# Fitting a nanobody to an AraC-type domain

A protein surface rich in lysine, glutamate and asparagine is comfortable in water. To cover it, a binder must replace the hydrogen bonds that water supplied and make use of the nonpolar side chains scattered among the charges. This was the problem posed by a site on an AraC-type arabinose-binding/dimerisation domain-containing protein from the Microgenomates group.

Target sequence: MKYKYSAKEAKKINKHGIDLTVYPTNIKSANVVYVSLEKGHFQEFLDKKSWYIYYIIEGKGTFFLNGEKVEVQPTDILAIPPKTRIHYFGKMKMVLTTTPAFNPKNEEHIRFINESEASSK

Starting nanobody: EVQLVESGGGLVQAGGFLRLSCELRGSSFSTDGVAWFRQAPGKEREFVAGMYSSASYAEFVKGRFTISRDNAKSTVYLQMSSLKPEDTAIYFCARSDEGYWFYFPENYKYWGRGTQVTVSS

Here is the predicted structure of the unmutated complex.
Amino acid sequence: MKYKYSAKEAKKINKHGIDLTVYPTNIKSANVVYVSLEKGHFQEFLDKKSWYIYYIIEGKGTFFLNGEKVEVQPTDILAIPPKTRIHYFGKMKMVLTTTPAFNPKNEEHIRFINESEASSK
Amino acid sequence: EVQLVESGGGLVQAGGFLRLSCELRGSSFSTDGVAWFRQAPGKEREFVAGMYSSASYAEFVKGRFTISRDNAKSTVYLQMSSLKPEDTAIYFCARSDEGYWFYFPENYKYWGRGTQVTVSS
């Protein structure tokens, strides 16, 4: 039984302004991803099936959840139910848990976000 | 059942560009879940770019490659620019059926034979 996955096994992915560190755990009930960003996630999206649970490690930022502005700081948790439109700005490091585990078939692209929105918000 | 046929590889000088094509042949298939991987001699296959609801890219190719698709032709493209000798590899397209971890090759069921890209300095 393999319990430990090290950073050298992970894949580094850039997605709409954020950097993801994705581990090959292959667990269907949940997925955990390290997220780092300097300015924002420049896509608004939703997941049809999964809860998105963000734990804020460092920095601060603003999430927009179905248009509702939610400011976050270290040690905060956001628990976001399925079918919630999500985008966010800030310089942050976070842990994202998706349950059930992220499946790209369930992700819906809503719109791209202009980077100037981060400056004005 | 599905056949994936890559084309467009070749020899190119550093700083040059290539466009790779991946045609899905056989039954009618959506281009959802199609990704590009590459394999340099003596190395494992690594994720380059993938197409689901939107594009995702490996961190090492950020800003240099663009994935796109033409569903009417059942074809996915990889536009490569600013090519470096380190990009020399066999490039494969692959399609996931129901994968949860589309960044990892073990989650892909259908693979092309690959097309060689060689970047000279």

All structures and binding effects here were computed rather than measured, and may be mistaken. Residues are numbered sequentially along each chain, not by an antibody scheme. Each candidate carried mutations in the nanobody and was compared with the baseline, the best design up to that point.

## CDR2 and CDR3

The first candidate combined Y to W at position 57 in CDR2 with F to D at position 102 in CDR3, and was predicted to destabilize the complex greatly. Y57 had shared a backbone hydrogen bond with target N14, while the nanobody's F102 had rested against target F102 and P104. No reliable pose emerged. A charge on that nonpolar patch may have been costly, but the two mutations were not separated.

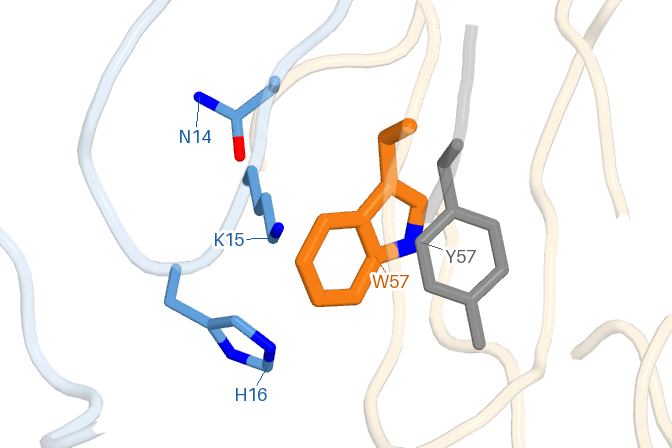
Y to W at position 57, with the old side chain gray, the new one orange, and target N14, K15 and H16 blue. Here and below, any dashes link polar atoms that lie close in one sampled model; the discussion ignores those that don't recur across predictions.

Y to W at position 108 in CDR3 gave a large predicted gain and became the baseline. Neither ring touched the target steadily, so the effect was probably indirect, perhaps through the shape of the loop. E98 gained a backbone hydrogen bond to target N103, and W101 traded target V22 for T25 and I27. S53 lost its bond to target E107, and the two chains' F102 residues parted.

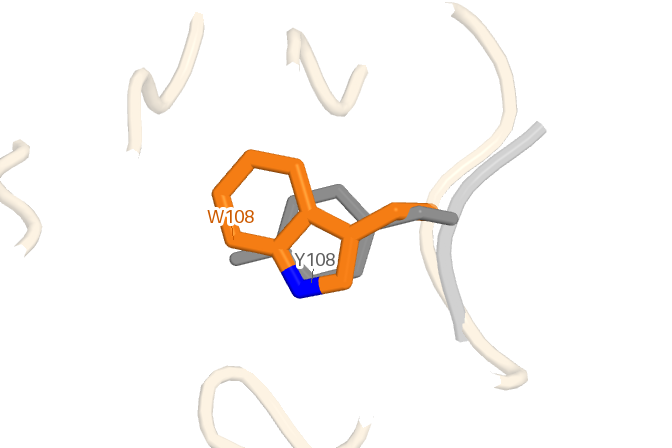
Y to W at position 108, with no target residue near enough to draw.

The calculation strongly disfavored S to L at position 56 in CDR2. Both side chains lay against target K15, but the bulkier leucine may have displaced its neighbors. Although new hydrogen bonds formed elsewhere, those from S54 to target H16 and from E98 to target N103 disappeared.

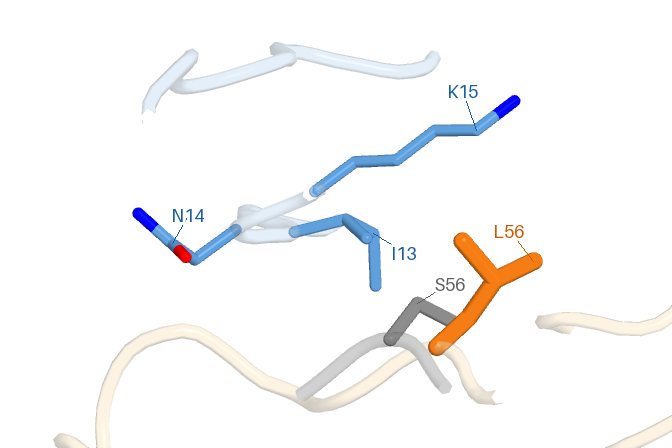
S to L at position 56, beside target I13, N14 and K15.

Y to D at position 52, also in CDR2, brought a large predicted loss. Tyrosine had covered target P104 and K105, whereas aspartate only grazed P104. An aromatic face suits a proline ring and the hydrocarbon stem of lysine, and a short carboxylate apparently could not replace it.

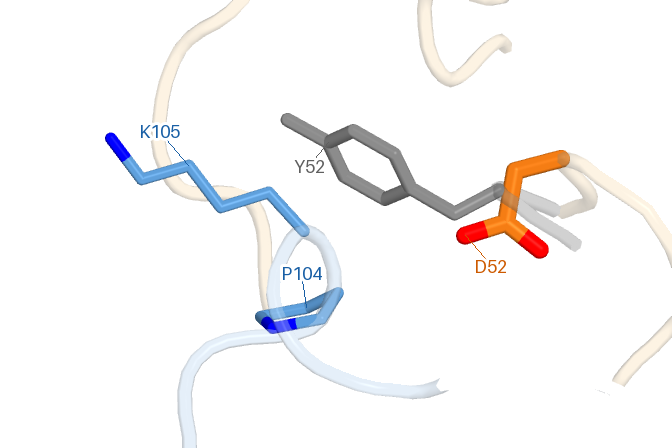
Y to D at position 52, beside target P104 and K105.

Two CDR2 mutations together, S to V at position 53 and Y to Q at position 57, were strongly disfavored. Valine settled against target H109, which serine had only brushed, and glutamine kept the backbone bond to target N14. Elsewhere only the bond from E98 to target N103 was lost, so the contacts explained little.

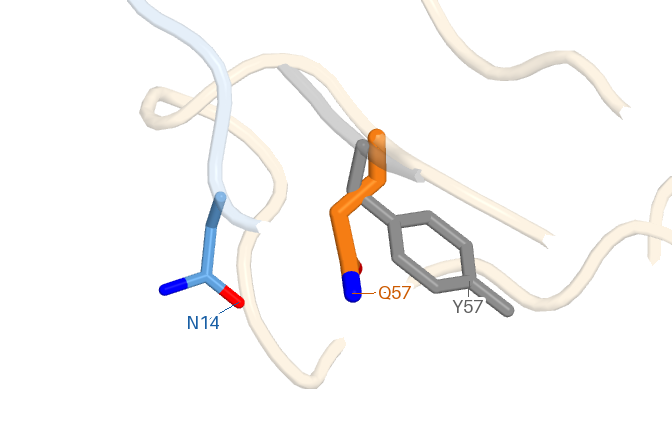
Y to Q at position 57, beside target N14.

## CDR1 and the first part of CDR3

D to Y at position 32 in CDR1 was predicted to destabilize the complex. Neither residue made a lasting target contact. However, framework residue K62 left target N14, and D97 lost its backbone bond to target K105, suggesting an indirect disturbance.

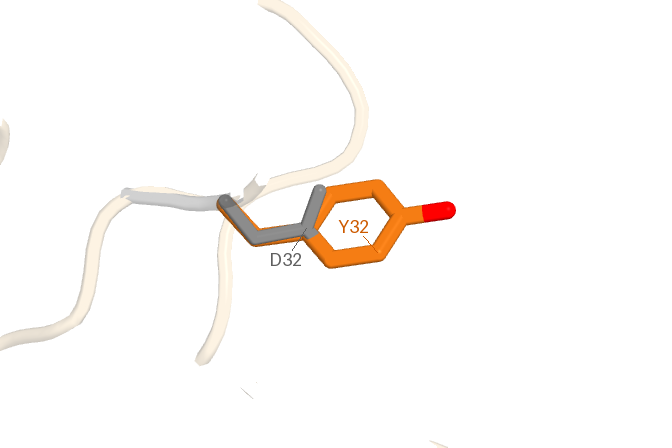
D to Y at position 32, with no target residue near enough to draw.

A large predicted loss followed from pairing G to Y at position 99 with Y to W at position 100 in CDR3. The new Y99 reached target P104, while W100 kept target A101 and N103 but gave up K28. The bonds from S54 to target H16 and from D97 to target K105 also vanished. Added bulk or the loss of glycine's flexibility may have strained the loop.

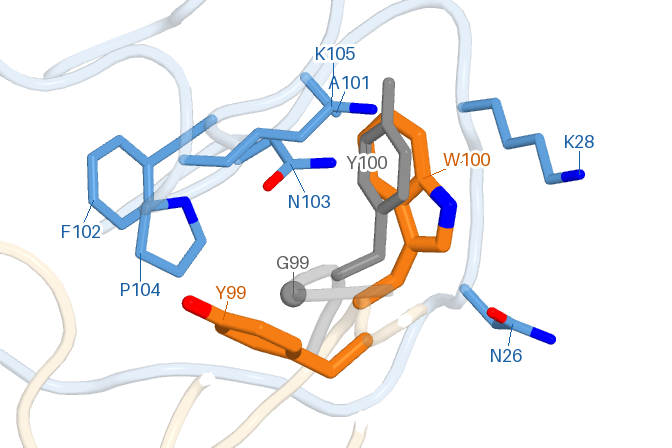
G to Y at position 99 and Y to W at position 100, near target K28, A101, N103 and P104.

E to N at position 98 left predicted stability essentially unchanged, and the baseline was retained. Asparagine preserved the backbone bond to target N103 but gave up the salt bridge to target K28. Exposed ion pairs compete with water, which may explain why this one counted for little.

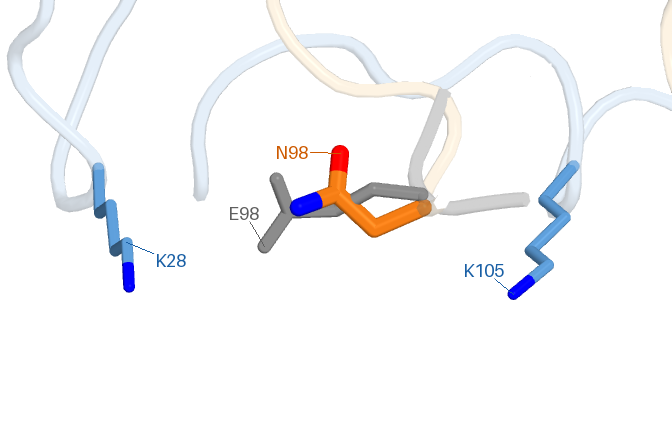
E to N at position 98, near target K28 and K105.

## Along the target's strands

Y to R at position 103 in CDR3 was predicted to destabilize the complex severely. Tyrosine had nestled among target K11, I13 and V22, and with arginine the nanobody could not be placed reliably. A positive charge was probably ill suited to two nonpolar side chains and a lysine.

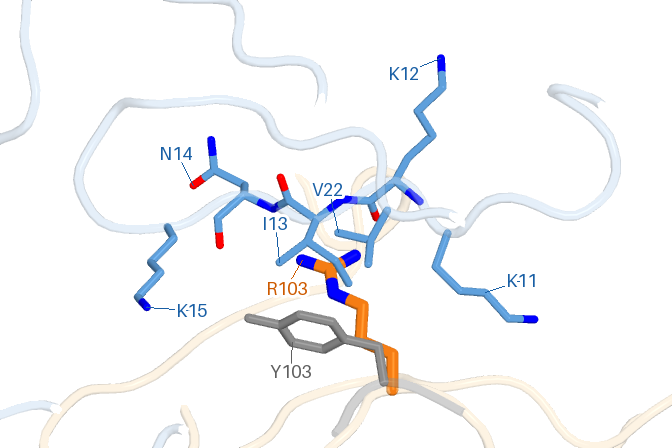
Y to R at position 103, laid onto the baseline's pose near target K11, I13 and V22.

S to H at position 54 in CDR2 produced a large predicted loss. Serine had hydrogen-bonded to target H16 and Q43, whereas histidine lay against target H109 and F112. The ring seemingly could not fit where the small hydroxyl had, and its new contacts did not compensate.

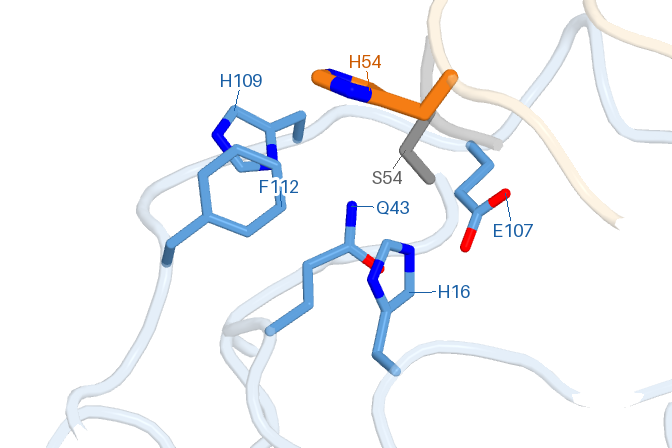
S to H at position 54, among target H16, Q43, H109 and F112.

The calculation heavily disfavored F to S at position 104 in CDR3. Phenylalanine had spanned target K11, V22, Y23 and P24. Serine scarcely reached K11 and P24, probably leaving this largely nonpolar patch uncovered.

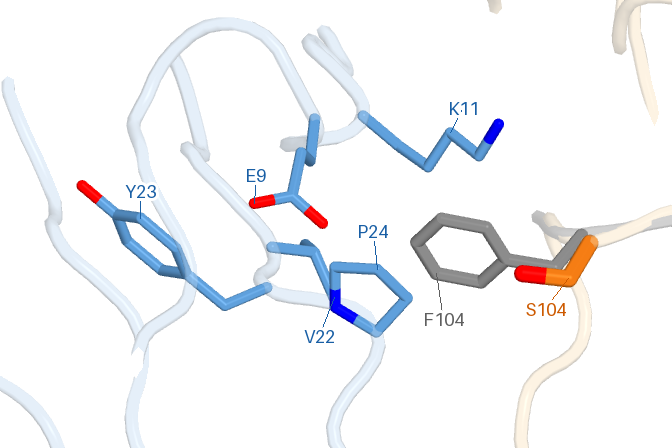
F to S at position 104, near target K11, V22, Y23 and P24.

T to K at position 31 in CDR1, together with E to L at position 59 in CDR2, was predicted to stabilize the complex, and both entered the baseline. Position 31 had no steady target contact before or after. L59 kept glutamate's backbone bond and packing with target K12 while removing a negative charge close to target D19. Relief of repulsion was a plausible cause, although neither mutation was tested alone.

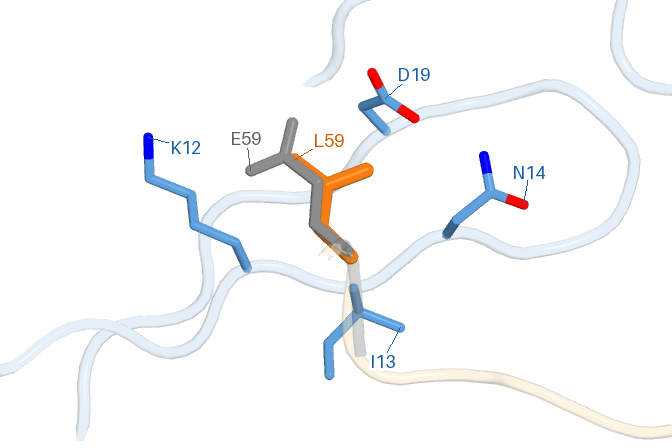
E to L at position 59, near target K12 and D19.

## The middle of CDR3 and the CDR2 turn

W to G at position 101 in CDR3 was roughly neutral in the calculation and was not carried forward. Tryptophan had touched target T25, N26, I27 and N31, and glycine held none of these contacts. Covering mostly polar residues may have earned little more than it cost to displace their water.

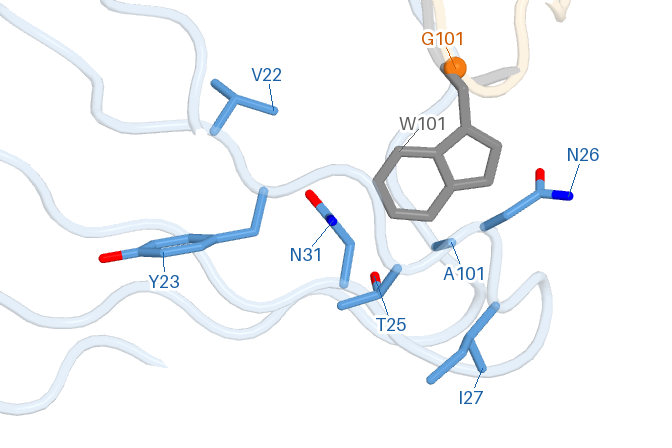
W to G at position 101, near target T25, N26, I27 and N31.

Combining Y to L at position 52 with S to Q at position 54 gave a large predicted loss. Leucine still met target P104 and K105, but glutamine exchanged the bonds to target H16 and Q43 for contact with H109. This resembled the histidine result at position 54, though leucine may have contributed too.

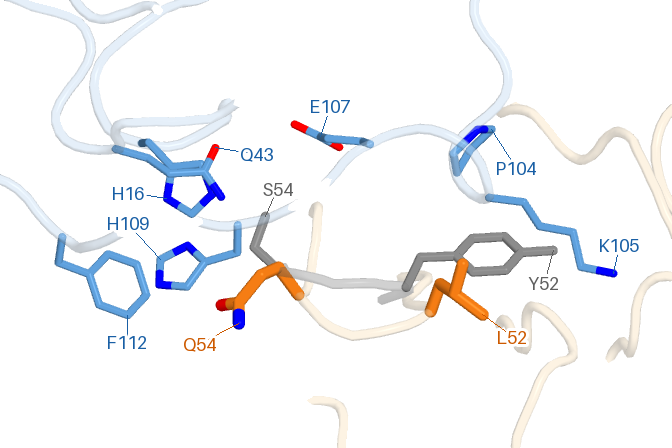
Y to L at position 52 and S to Q at position 54, near target H16, Q43, P104, K105 and H109.

Y to D at position 103 was strongly disfavored. Without the ring against target K11, I13 and V22, no dependable pose was found. Charges of both signs had now fared badly here, which pointed to a need for nonpolar packing.

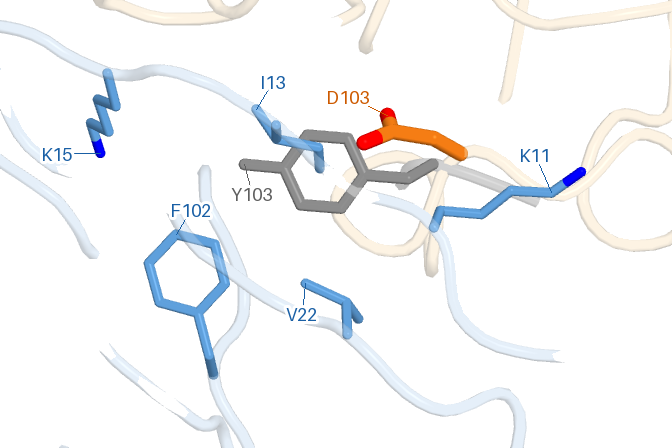
Y to D at position 103, near target K11, I13 and V22.

A candidate with S to K at position 54 and Y to R at position 103 was predicted to destabilize the complex greatly. It removed both the hydroxyl facing target H16 and Q43 and the ring facing target I13 and V22, and its placement was uncertain. Arginine alone had already had this effect, so lysine's share could not be judged.

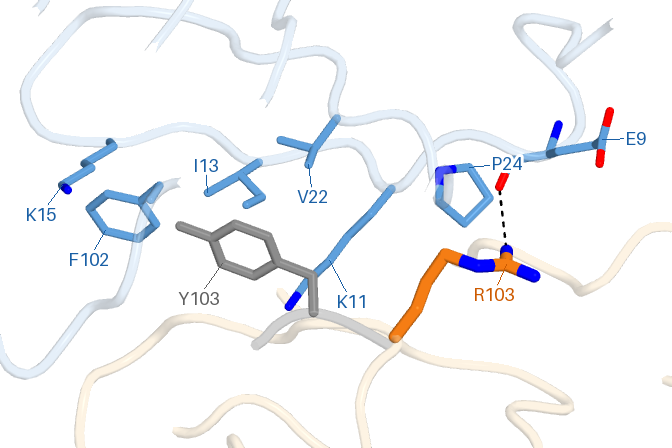
Y to R at position 103, near target K11, I13, K15 and V22.

The calculation favored F to M at position 102, which joined the baseline. Methionine kept the contact with target P104, S53 regained its hydrogen bond to target E107, and E98 lost its bond to target N103. A flexible nonpolar chain may have let the loops settle better.

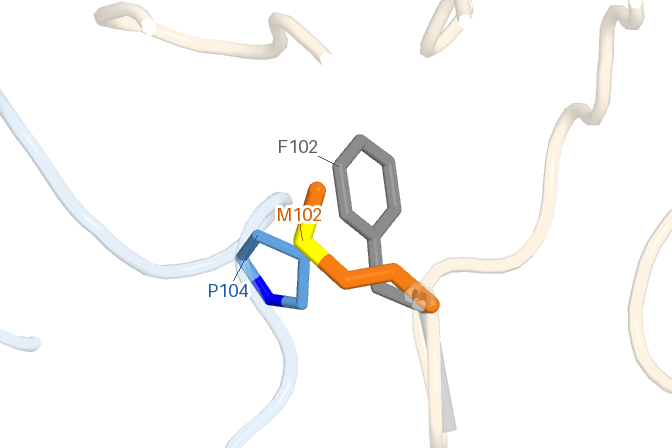
F to M at position 102, beside target P104.

Y to D at position 52, repeated on this baseline, again gave a large predicted loss. Aspartate touched target P104 but not K105, and the bond from S53 to target E107 broke. The same outcome in two backgrounds suggested that the ring mattered more than any attraction to the nearby lysine.

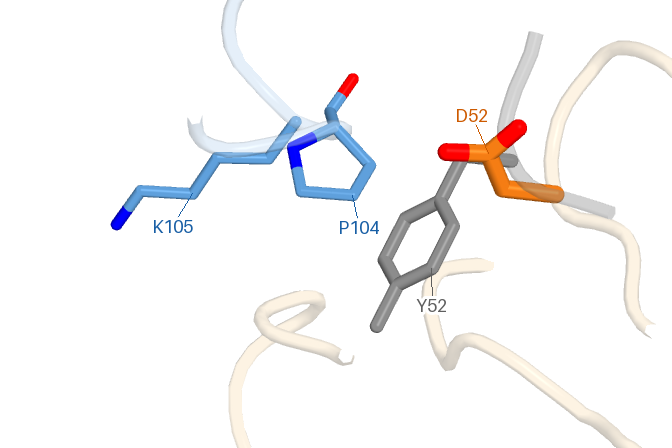
Y to D at position 52, with target P104 and K105.

## The whole interface

The best design carried four mutations: T to K at position 31, E to L at position 59, F to M at position 102 and Y to W at position 108. It showed a large predicted gain over the start. Its interface was modelled with confidence and included a backbone hydrogen bond between K31 and target K105.

Final nanobody: EVQLVESGGGLVQAGGFLRLSCELRGSSFSKDGVAWFRQAPGKEREFVAGMYSSASYALFVKGRFTISRDNAKSTVYLQMSSLKPEDTAIYFCARSDEGYWMYFPENWKYWGRGTQVTVSS

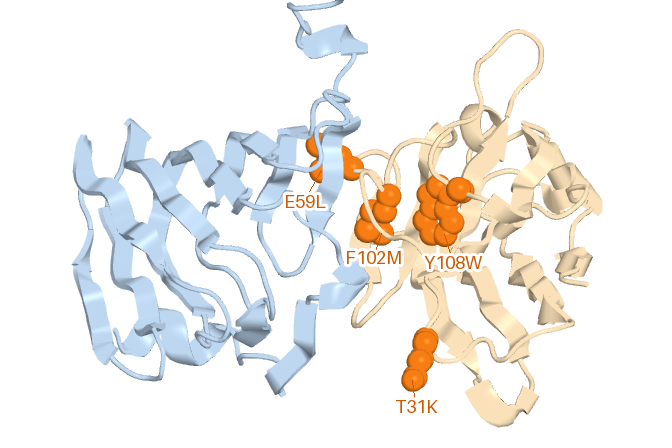
The final complex, with the target pale blue, the nanobody pale orange and the mutated side chains as orange spheres.

The predictions favored aromatic rings over the target's nonpolar patches: Y52 on target P104 and K105, and Y103 and F104 around target K11, I13, V22 and P24. They also favored a small hydrogen-bonding serine at position 54, facing target H16 and Q43. Positions 57 and 59 supplied backbone bonds to target N14 and K12, and an uncharged residue at 59 probably suited the neighborhood of target D19. Methionine was preferred to phenylalanine at 102, and tryptophan to tyrosine at 108, despite its lack of steady target contact. The side chains at 98 and 101 appeared to matter less than their contacts implied. The changes to avoid, by these predictions, were charge at 52 or 103, a small polar residue at 104, and extra bulk at 32, 54, 56 or the pair 99 and 100.